# Mutating a helical minibinder against a DUF192 protein

The starting design was a helical minibinder of 92 residues, rich in glutamate and ending in a short Phe-Phe-Phe-His-Gln stretch. Its target was a DUF192 domain-containing protein from Alteromonadaceae, on which it could not be placed with any confidence. None of these binders was made or assayed, so every structure and outcome here is a prediction.

Target sequence: MLRLLSLVFLVWVTTACTSVQADVVFGKARVKIGTLPDIFRVEFAHNDQQRAQGLMYRDELCPNCGMLFDFAESRIVAMWMKNTRVALDVAYFSEAGIISDIKTMAPYSLQPHPSSTEVRYALEMPAGWFAKNAVTVGQNIKIISAQKVKFR

Starting binder sequence: DEDEEEAEEAIERVREAAKDPNSEGVETILEILIRNAKSKRVLREAAIIMLEAIEKSPDPEELMELIYEELDKFQKENGLDAESLIPFFFHQ

Computed backbone of the complex, before any changes:
Amino acid sequence: MLRLLSLVFLVWVTTACTSVQADVVFGKARVKIGTLPDIFRVEFAHNDQQRAQGLMYRDELCPNCGMLFDFAESRIVAMWMKNTRVALDVAYFSEAGIISDIKTMAPYSLQPHPSSTEVRYALEMPAGWFAKNAVTVGQNIKIISAQKVKFR
Amino acid sequence: DEDEEEAEEAIERVREAAKDPNSEGVETILEILIRNAKSKRVLREAAIIMLEAIEKSPDPEELMELIYEELDKFQKENGLDAESLIPFFFHQ
């Protein structure tokens, strides 16, 4: 009886592990950041699974690559760096596009990195990116386009 | 009025549970959030209280892991999309 229960438990655990291997596919967005003349192409997290995974497990991020997060409504949010190998900075911004916070997030940090106010969006870029490009709190991020993975 | 009083009572229950944030306290907070899922005021104030409790915790990382574990347990037990109930997202 105990050995049968142990065998079932072991099979359950291994089955659960294999089901976790489902790939998360991100949308695409184009953003205009501050006074920079460029339009930046970033990945787009717009559903629960995408936002939960974010940039976890990435070994590297190209210099102008990043991820836009849409929280669907304005709220206080907190990012963490669980399972996140690359160092990131985050800009939190309102539905109107106004940056309220820019925060540095160390790899693997489990500390919350909260917004100071209710925000609709976050943009994660490589660590130091906002400072290097003279992007500061109070500047604007404009979403030029946002493509979800699937329609509806 | 009655809705304002109910919101204030819920917020105060969250504040009390957050004073000693263990598994039972976190579970209590999640139950309050479910009952008040349509109140933006309760969700906003609860977020502030929970973030303050994490900052003041002697082990913030352990508390964050506990919150995540209780959230996952709660989602599975109740058949809910609990990310919509969390007053703030622990995102990547």

Each step mutated the current lead, meaning the best design up to that point, and was compared with it. Target residues are always labelled as the target's; all others belong to the binder.

## Step 1: E61W, F89I and F90V

E61W, F89I and F90V left the ranking about where it was. They put a large aromatic on helix 4 and replaced two rings near the C-terminus with branched side chains. Neither version docked convincingly, so there were no contacts to interpret, and the starting design remained the current lead.

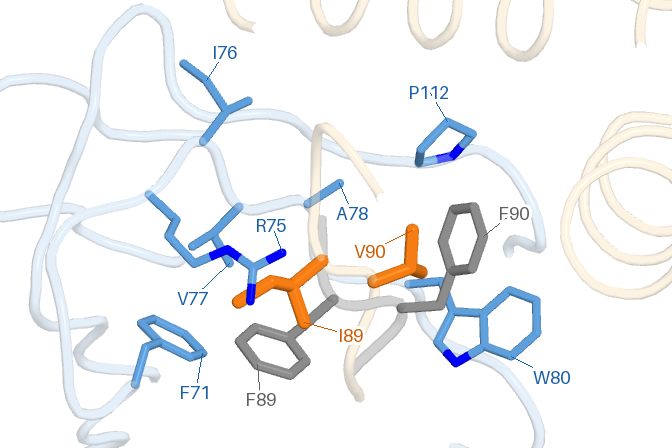
F89I and F90V with target Phe71, Arg75 and Trp80, showing old side chains in gray, new ones in orange and target residues in blue. These views use one predicted model apiece and draw its polar contacts as dashes; the discussion ignores those that don't recur across predictions.

## Step 2: P60I, D81H and Q92I

With P60I, D81H and Q92I, predicted affinity was essentially unchanged. The terminal Ile92 lay against target Met56, Trp80 and Lys82. Ile60 on helix 4 grazed target Gln111 and Pro112, and the loop residue His81 just reached target Asp48. These contacts brought no advantage, and the mutations were dropped.

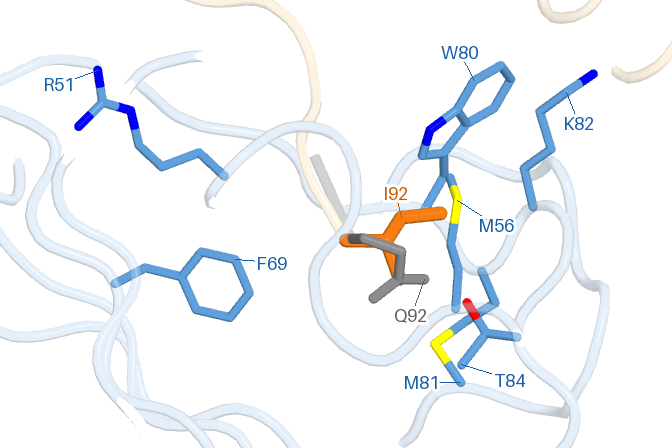
Q92I with target Met56, Trp80 and Lys82.

## Step 3: K40M, E61A and Q92H

The variant carrying K40M, E61A and Q92H ranked worse than the start. It removed charges from helices 3 and 4 and changed the last residue. Without a reliable placement, no contact could explain the result.

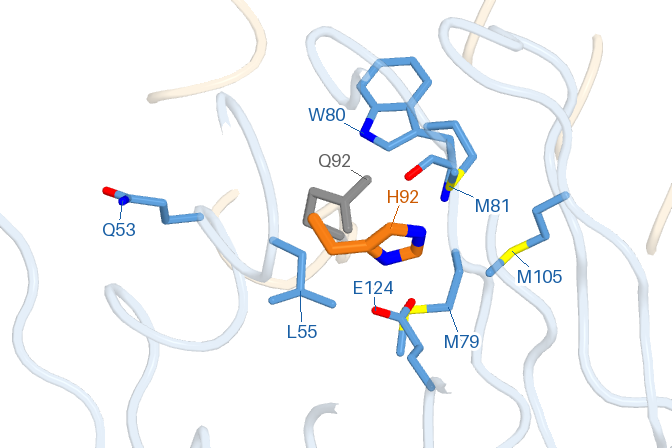
Q92H with target Leu55, Trp80 and Glu124.

## Step 4: A47Y and F88Y

A47Y and F88Y gave a predicted gain. The binder now had a defined position: Tyr47 on helix 3 rested against target Val77 and hydrogen-bonded to the backbone of target Ala78, while Tyr88 on helix 5 lay against target Arg75.

Tyrosine offers a broad ring and a polar tip, which plausibly suited a target loop presenting both hydrophobic side chains and free backbone groups. The mutations arrived together, so neither could take sole credit. Both were carried forward.

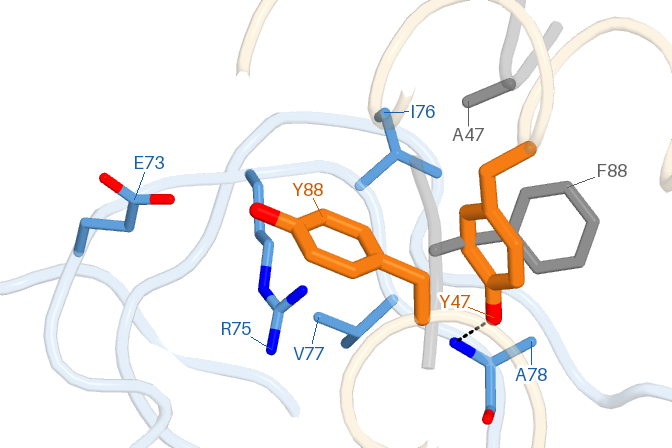
A47Y and F88Y with target Arg75, Val77 and Ala78.

## Step 5: E61D and E65Y

Predicted affinity decreased sharply with E61D and E65Y, both on helix 4. In the current lead, Glu61 had touched target Leu110 and Gln111, and Glu65 had contacted target Leu110 and formed a salt bridge with target Lys82. The mutant could no longer be placed reliably. A bulky ring at 65 may have fitted poorly, but this step did not separate that from the shortening at 61.

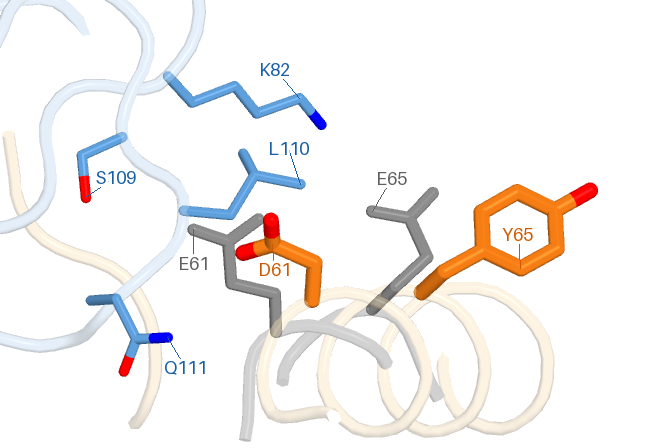
E61D and E65Y with target Lys82, Leu110 and Gln111.

## Step 6: H91I

H91I, in the C-terminal loop, made a far better predicted binder. His91 had contacted target Phe71 and Met79, with a main-chain hydrogen bond to target Trp80. Isoleucine kept all of that and also reached target Arg51 and Phe69. A site lined by phenylalanine and methionine probably preferred a branched hydrocarbon to a polar imidazole.

Elsewhere, Tyr47 picked up target Ile76, and hydrogen bonds appeared between Glu61 and target Leu110 and between Tyr88 and target Arg75. Lys40 lost contact with target Glu73. This design became the current lead.

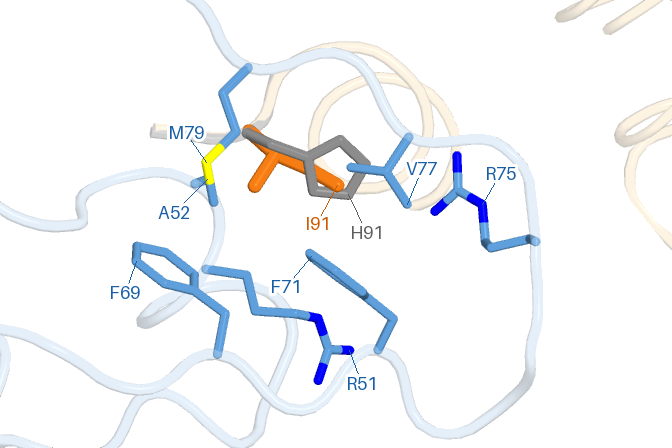
H91I with target Arg51, Phe69, Phe71 and Met79.

## Step 7: S57N, Y88F and I91H

Combining S57N with the reversions Y88F and I91H caused a large predicted loss. His91 sat by target Ala52, Met56 and Trp80, outside the hydrophobic site that Ile91 had filled. The binder shifted, pulling Tyr47 off target Ile76 and Val77 and breaking the salt bridge from Arg44 to target Glu118.

Phe88 still lay against target Arg75, and loop position 57 had no lasting contact in either form. Given step 6, the loss of Ile91 was the likeliest cause.

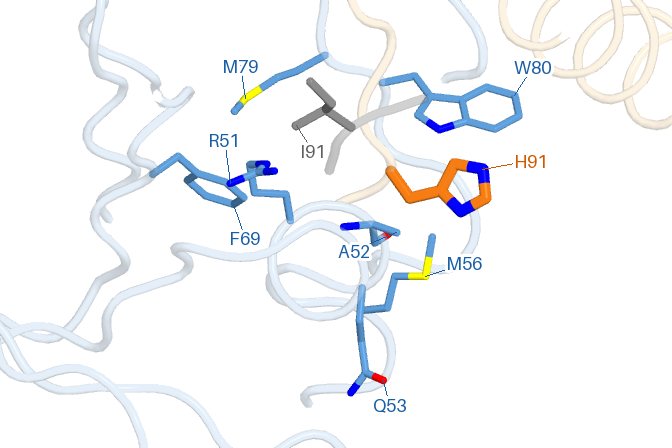
I91H with target Ala52, Met56, Phe69 and Trp80.

## Step 8: F90N

F90N ranked far worse than the current lead. Phe90, in the C-terminal loop, had pressed against target Trp80, whereas asparagine only brushed target Arg51 and Ala52. The neighbouring Ile91 also lost target Arg51 and Phe69, and a new main-chain hydrogen bond between Gln92 and target Trp80 did not compensate. A small polar amide presumably could not cover the indole or keep the tail seated.

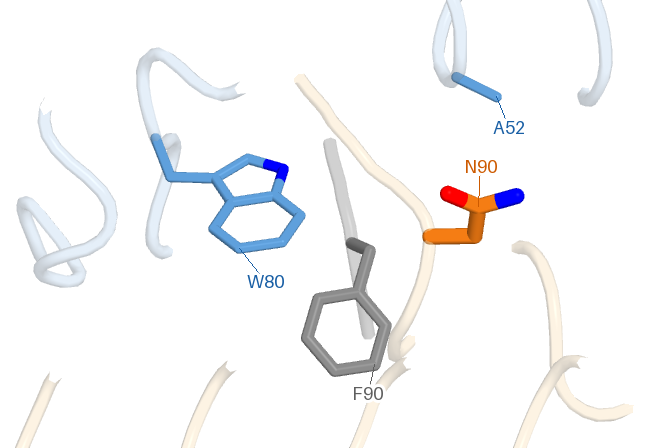
F90N with target Ala52 and Trp80.

## Step 9: P21L, E70T and P87A

Predicted affinity increased with P21L, E70T and P87A. Loop position 21 and position 70 on helix 4 made no persistent contact before or after, and Ala87 on helix 5 touched target Asp48 as proline had. Tyr47 actually lost target Val77, and Tyr68 lost target Lys82.

The contacts therefore did not explain the gain, though an effect on the binder's own fold was possible. All three mutations joined A47Y, F88Y and H91I in the current lead.

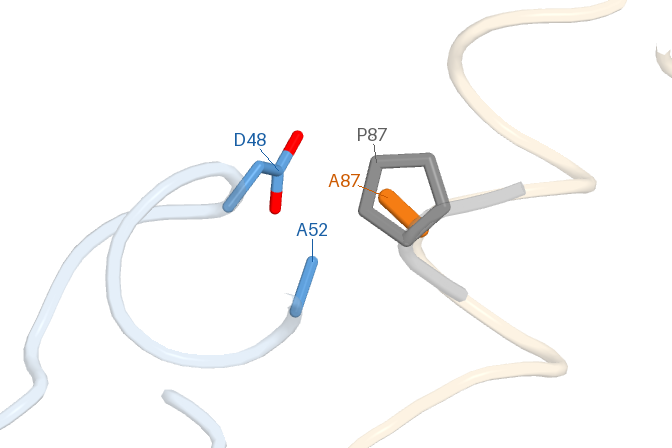
P87A with target Asp48 and Ala52.

## Step 10: Y47W, L51W and E61I

Y47W, L51W and E61I produced a much poorer predicted binder. On helix 3, Trp47 hydrogen-bonded to the backbone of target Ile76 instead of target Ala78, and Trp51 added target Pro114 to the leucine's contacts. Ile61 stayed against target Leu110 and Gln111 but gave up the glutamate's hydrogen bond.

Meanwhile, Ile54 lost target Pro112, Met64 lost target Trp80, and Glu65 lost target Leu110. The bulky indoles may have propped the helices away from the surface, although no mutation was isolated.

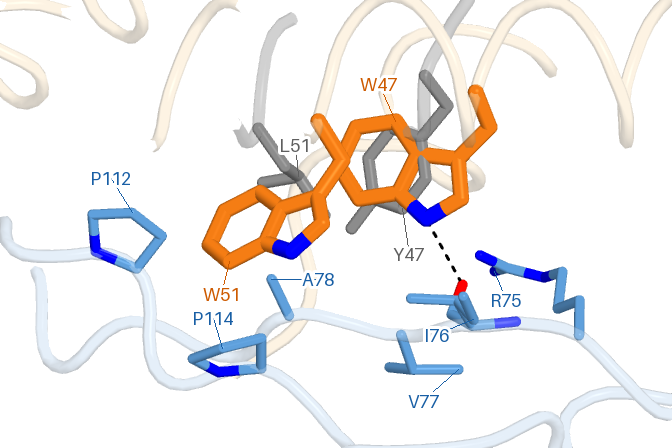
L51W and Y47W with target Ile76, Ala78, Pro112 and Pro114.

## Step 11: E65I

E65I made no appreciable difference to predicted affinity and was not kept. Isoleucine preserved the contact with target Leu110 while giving up the salt bridge to target Lys82. That charge pair thus seemed dispensable, as surface salt bridges often are, and its removal alone was unlikely to explain step 5.

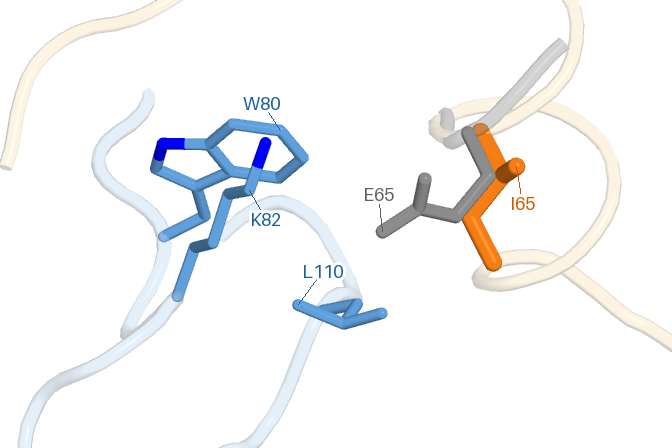
E65I with target Trp80, Lys82 and Leu110.

## Step 12: Y47L, I48S and E55I

The helix 3 mutations Y47L, I48S and E55I brought a predicted loss. Leu47 only skimmed target Arg75 and Ile76 and made no hydrogen bond to target Ala78. Ser48 let go of target Ile76, while position 55 remained at the fringe of target Pro112 and Pro114. In the tail, Gln92 lost target Gly54. Uncovering the hydrophobic target Ile76 from both 47 and 48 was a plausible cause.

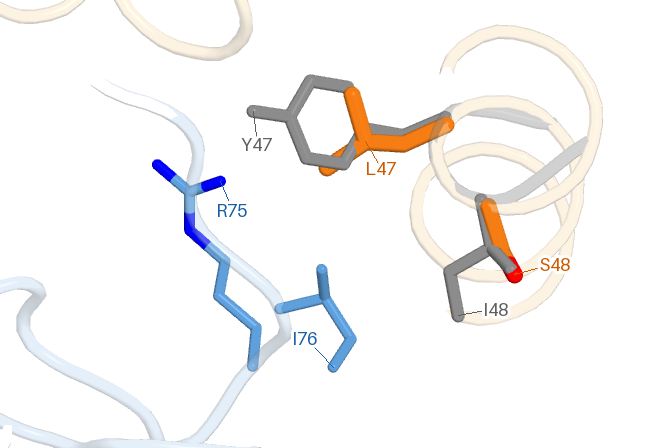
Y47L and I48S with target Arg75 and Ile76, the old binder superimposed on the new pose.

## Step 13: E61D

On its own, E61D ranked level with the current lead, which kept Glu61. Aspartate still touched target Leu110 and Gln111, and its hydrogen bond moved from the backbone of the former to that of the latter. Either acid apparently fitted. This pointed toward Tyr65, or the combination, as the trouble in step 5, though that step used an earlier lead.

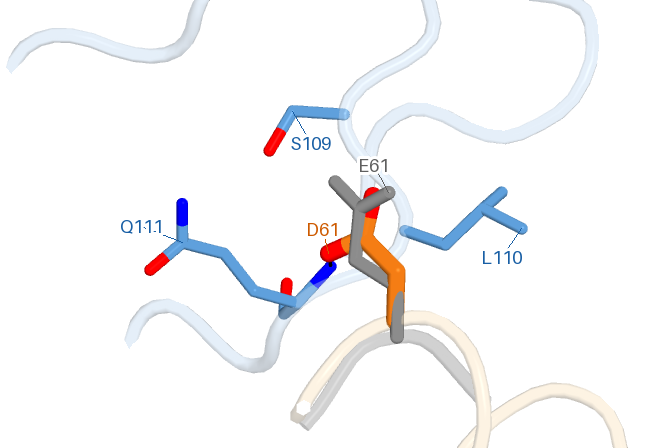
E61D with target Ser109, Leu110 and Gln111.

## Step 14: Y47V, L63M and Q92N

Predicted affinity decreased with Y47V, L63M and Q92N. Val47 retained target Ile76 but lost the hydrogen bond to target Ala78, and position 63 on helix 4 stayed out of the interface.

Gln92 had hydrogen-bonded to target Glu124 and the backbone of target Leu55. The shorter Asn92 bonded instead to target Thr84 and the backbone of target Lys82, while keeping the main-chain link to target Arg51. Either the missing ring at 47 or the reduced reach at 92 could have been responsible.

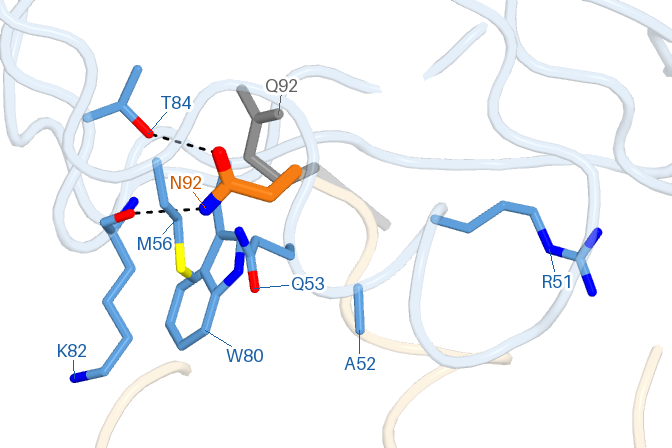
Q92N with target Arg51, Met56, Lys82 and Thr84.

## Step 15: Y47F, E55Q and F90L

Y47F, E55Q and F90L yielded a comparable predicted binder, and the current lead stood. Phe47 lacked the tyrosine's hydrogen bond but covered target Ile76, Val77 and Ala78, suggesting that the ring mattered more than the hydroxyl. Leu90 held on to target Trp80 where asparagine had not, so hydrophobic character appeared sufficient there. Gln55 remained marginal, and Arg44 gained a salt bridge to target Glu73, which may have masked small costs.

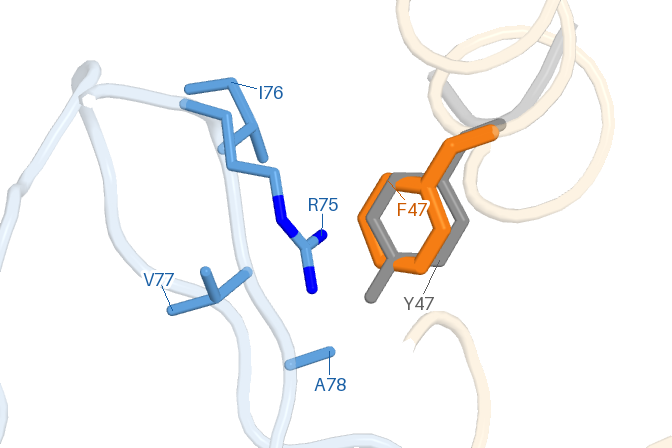
Y47F with target Ile76, Val77 and Ala78.

## Step 16: E55L and A87R

There was no clear predicted gain or loss from E55L and A87R. Leu55 settled against target Pro112 and Pro114, which glutamate had only grazed, and Arg87 kept target Asp48 while adding target Ala52. Extra contact at these positions seemed to count for little, and neither mutation was retained.

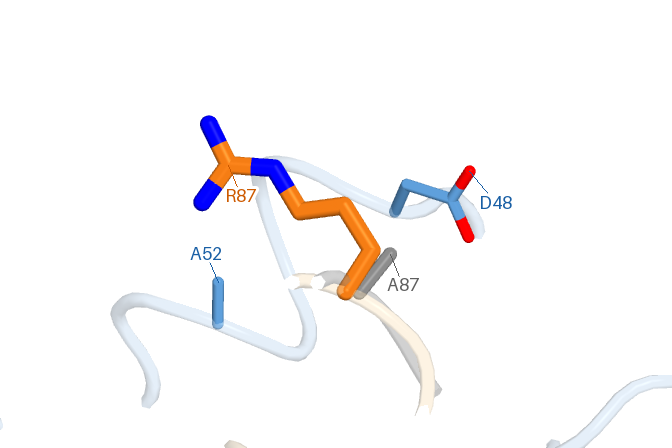
A87R with target Asp48 and Ala52.

## Step 17: I48K and I91R

With I48K and I91R, the design ranked far worse. Lys48 no longer touched target Ile76. Arg91 left the site formed by target Arg51, Phe69, Phe71 and Met79 and lay against target Trp80, near the like charge of target Lys82. The whole binder moved, and Tyr47 lost its hold on target Ile76 and Ala78. Both mutations put a charge where a hydrocarbon had fitted, so either may have contributed.

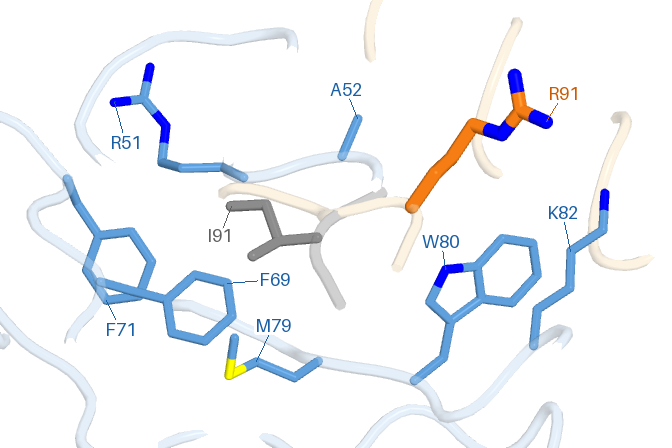
I91R with target Phe69, Phe71, Trp80 and Lys82.

## Step 18: Y47W, E65A and F90N

Y47W, E65A and F90N led to a large predicted loss. Trp47 touched target Ile76 and Ala78 without the tyrosine's hydrogen bond, and Ala65 reached neither target Lys82 nor target Leu110. Asn90 made only glancing contact with target Trp80, and Ile91 lost target Arg51. F90N had been very costly alone in step 8, so it could have accounted for much of this result.

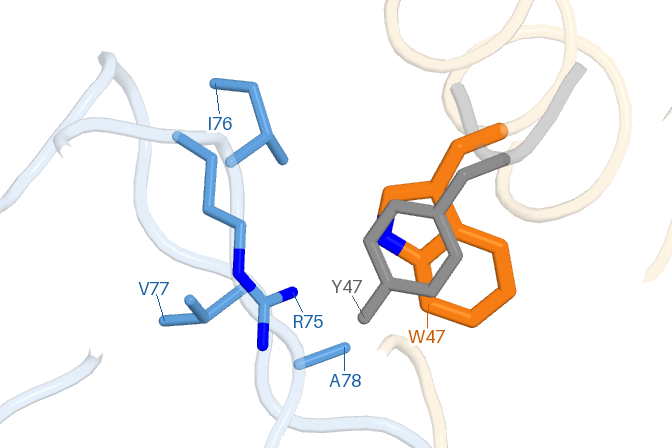
Y47W with target Ile76, Val77 and Ala78.

## The final design

The best design overall came from step 9 and carried P21L, A47Y, E70T, P87A, F88Y and H91I. It ranked far better than the start and had a confidently predicted interface.

Final binder sequence: DEDEEEAEEAIERVREAAKDLNSEGVETILEILIRNAKSKRVLREAYIIMLEAIEKSPDPEELMELIYETLDKFQKENGLDAESLIAYFFIQ

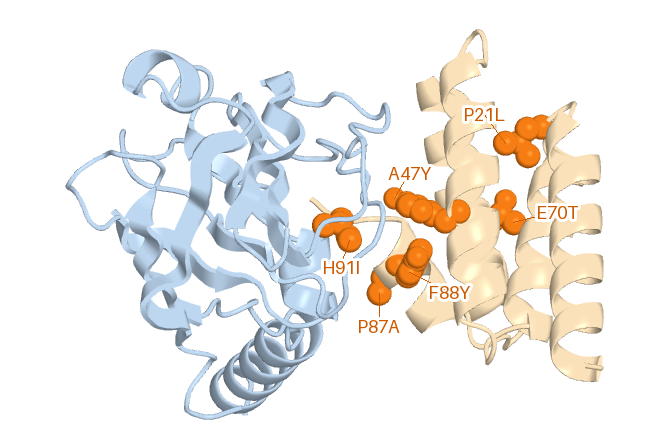
The final complex, with the target in pale blue, the binder in pale orange and side chains that differ from the start as orange spheres.

## What this target wants from a binder

Above all, the predictions favored a hydrophobic anchor in the tail. Isoleucine at 91 filled the site at target Arg51, Phe69, Phe71 and Met79 while its backbone paired with target Trp80. Position 90 called for a hydrophobic side chain against that tryptophan, with phenylalanine or leucine both serving. Gln92 added hydrogen bonds to target Arg51, Leu55 and Glu124, though its own contribution was never isolated.

On helix 3, the favored designs had tyrosine or phenylalanine at 47 and isoleucine at 48, covering the target loop around Ile76, with Tyr88 from helix 5 against target Arg75. Leu51, Ile54, Met64 and Tyr68 completed the surface over target Ala78, Trp80 and Pro112. There was more freedom at 55 and 87, while 61 accepted either acid and 65 accepted isoleucine.

The predictions argued most clearly against polar or charged side chains at 90 and 91. They also disfavored designs with aliphatic residues at 47, polar ones at 48, tryptophan at 47 or 51, or tyrosine at 65, although that evidence came only from combined mutations.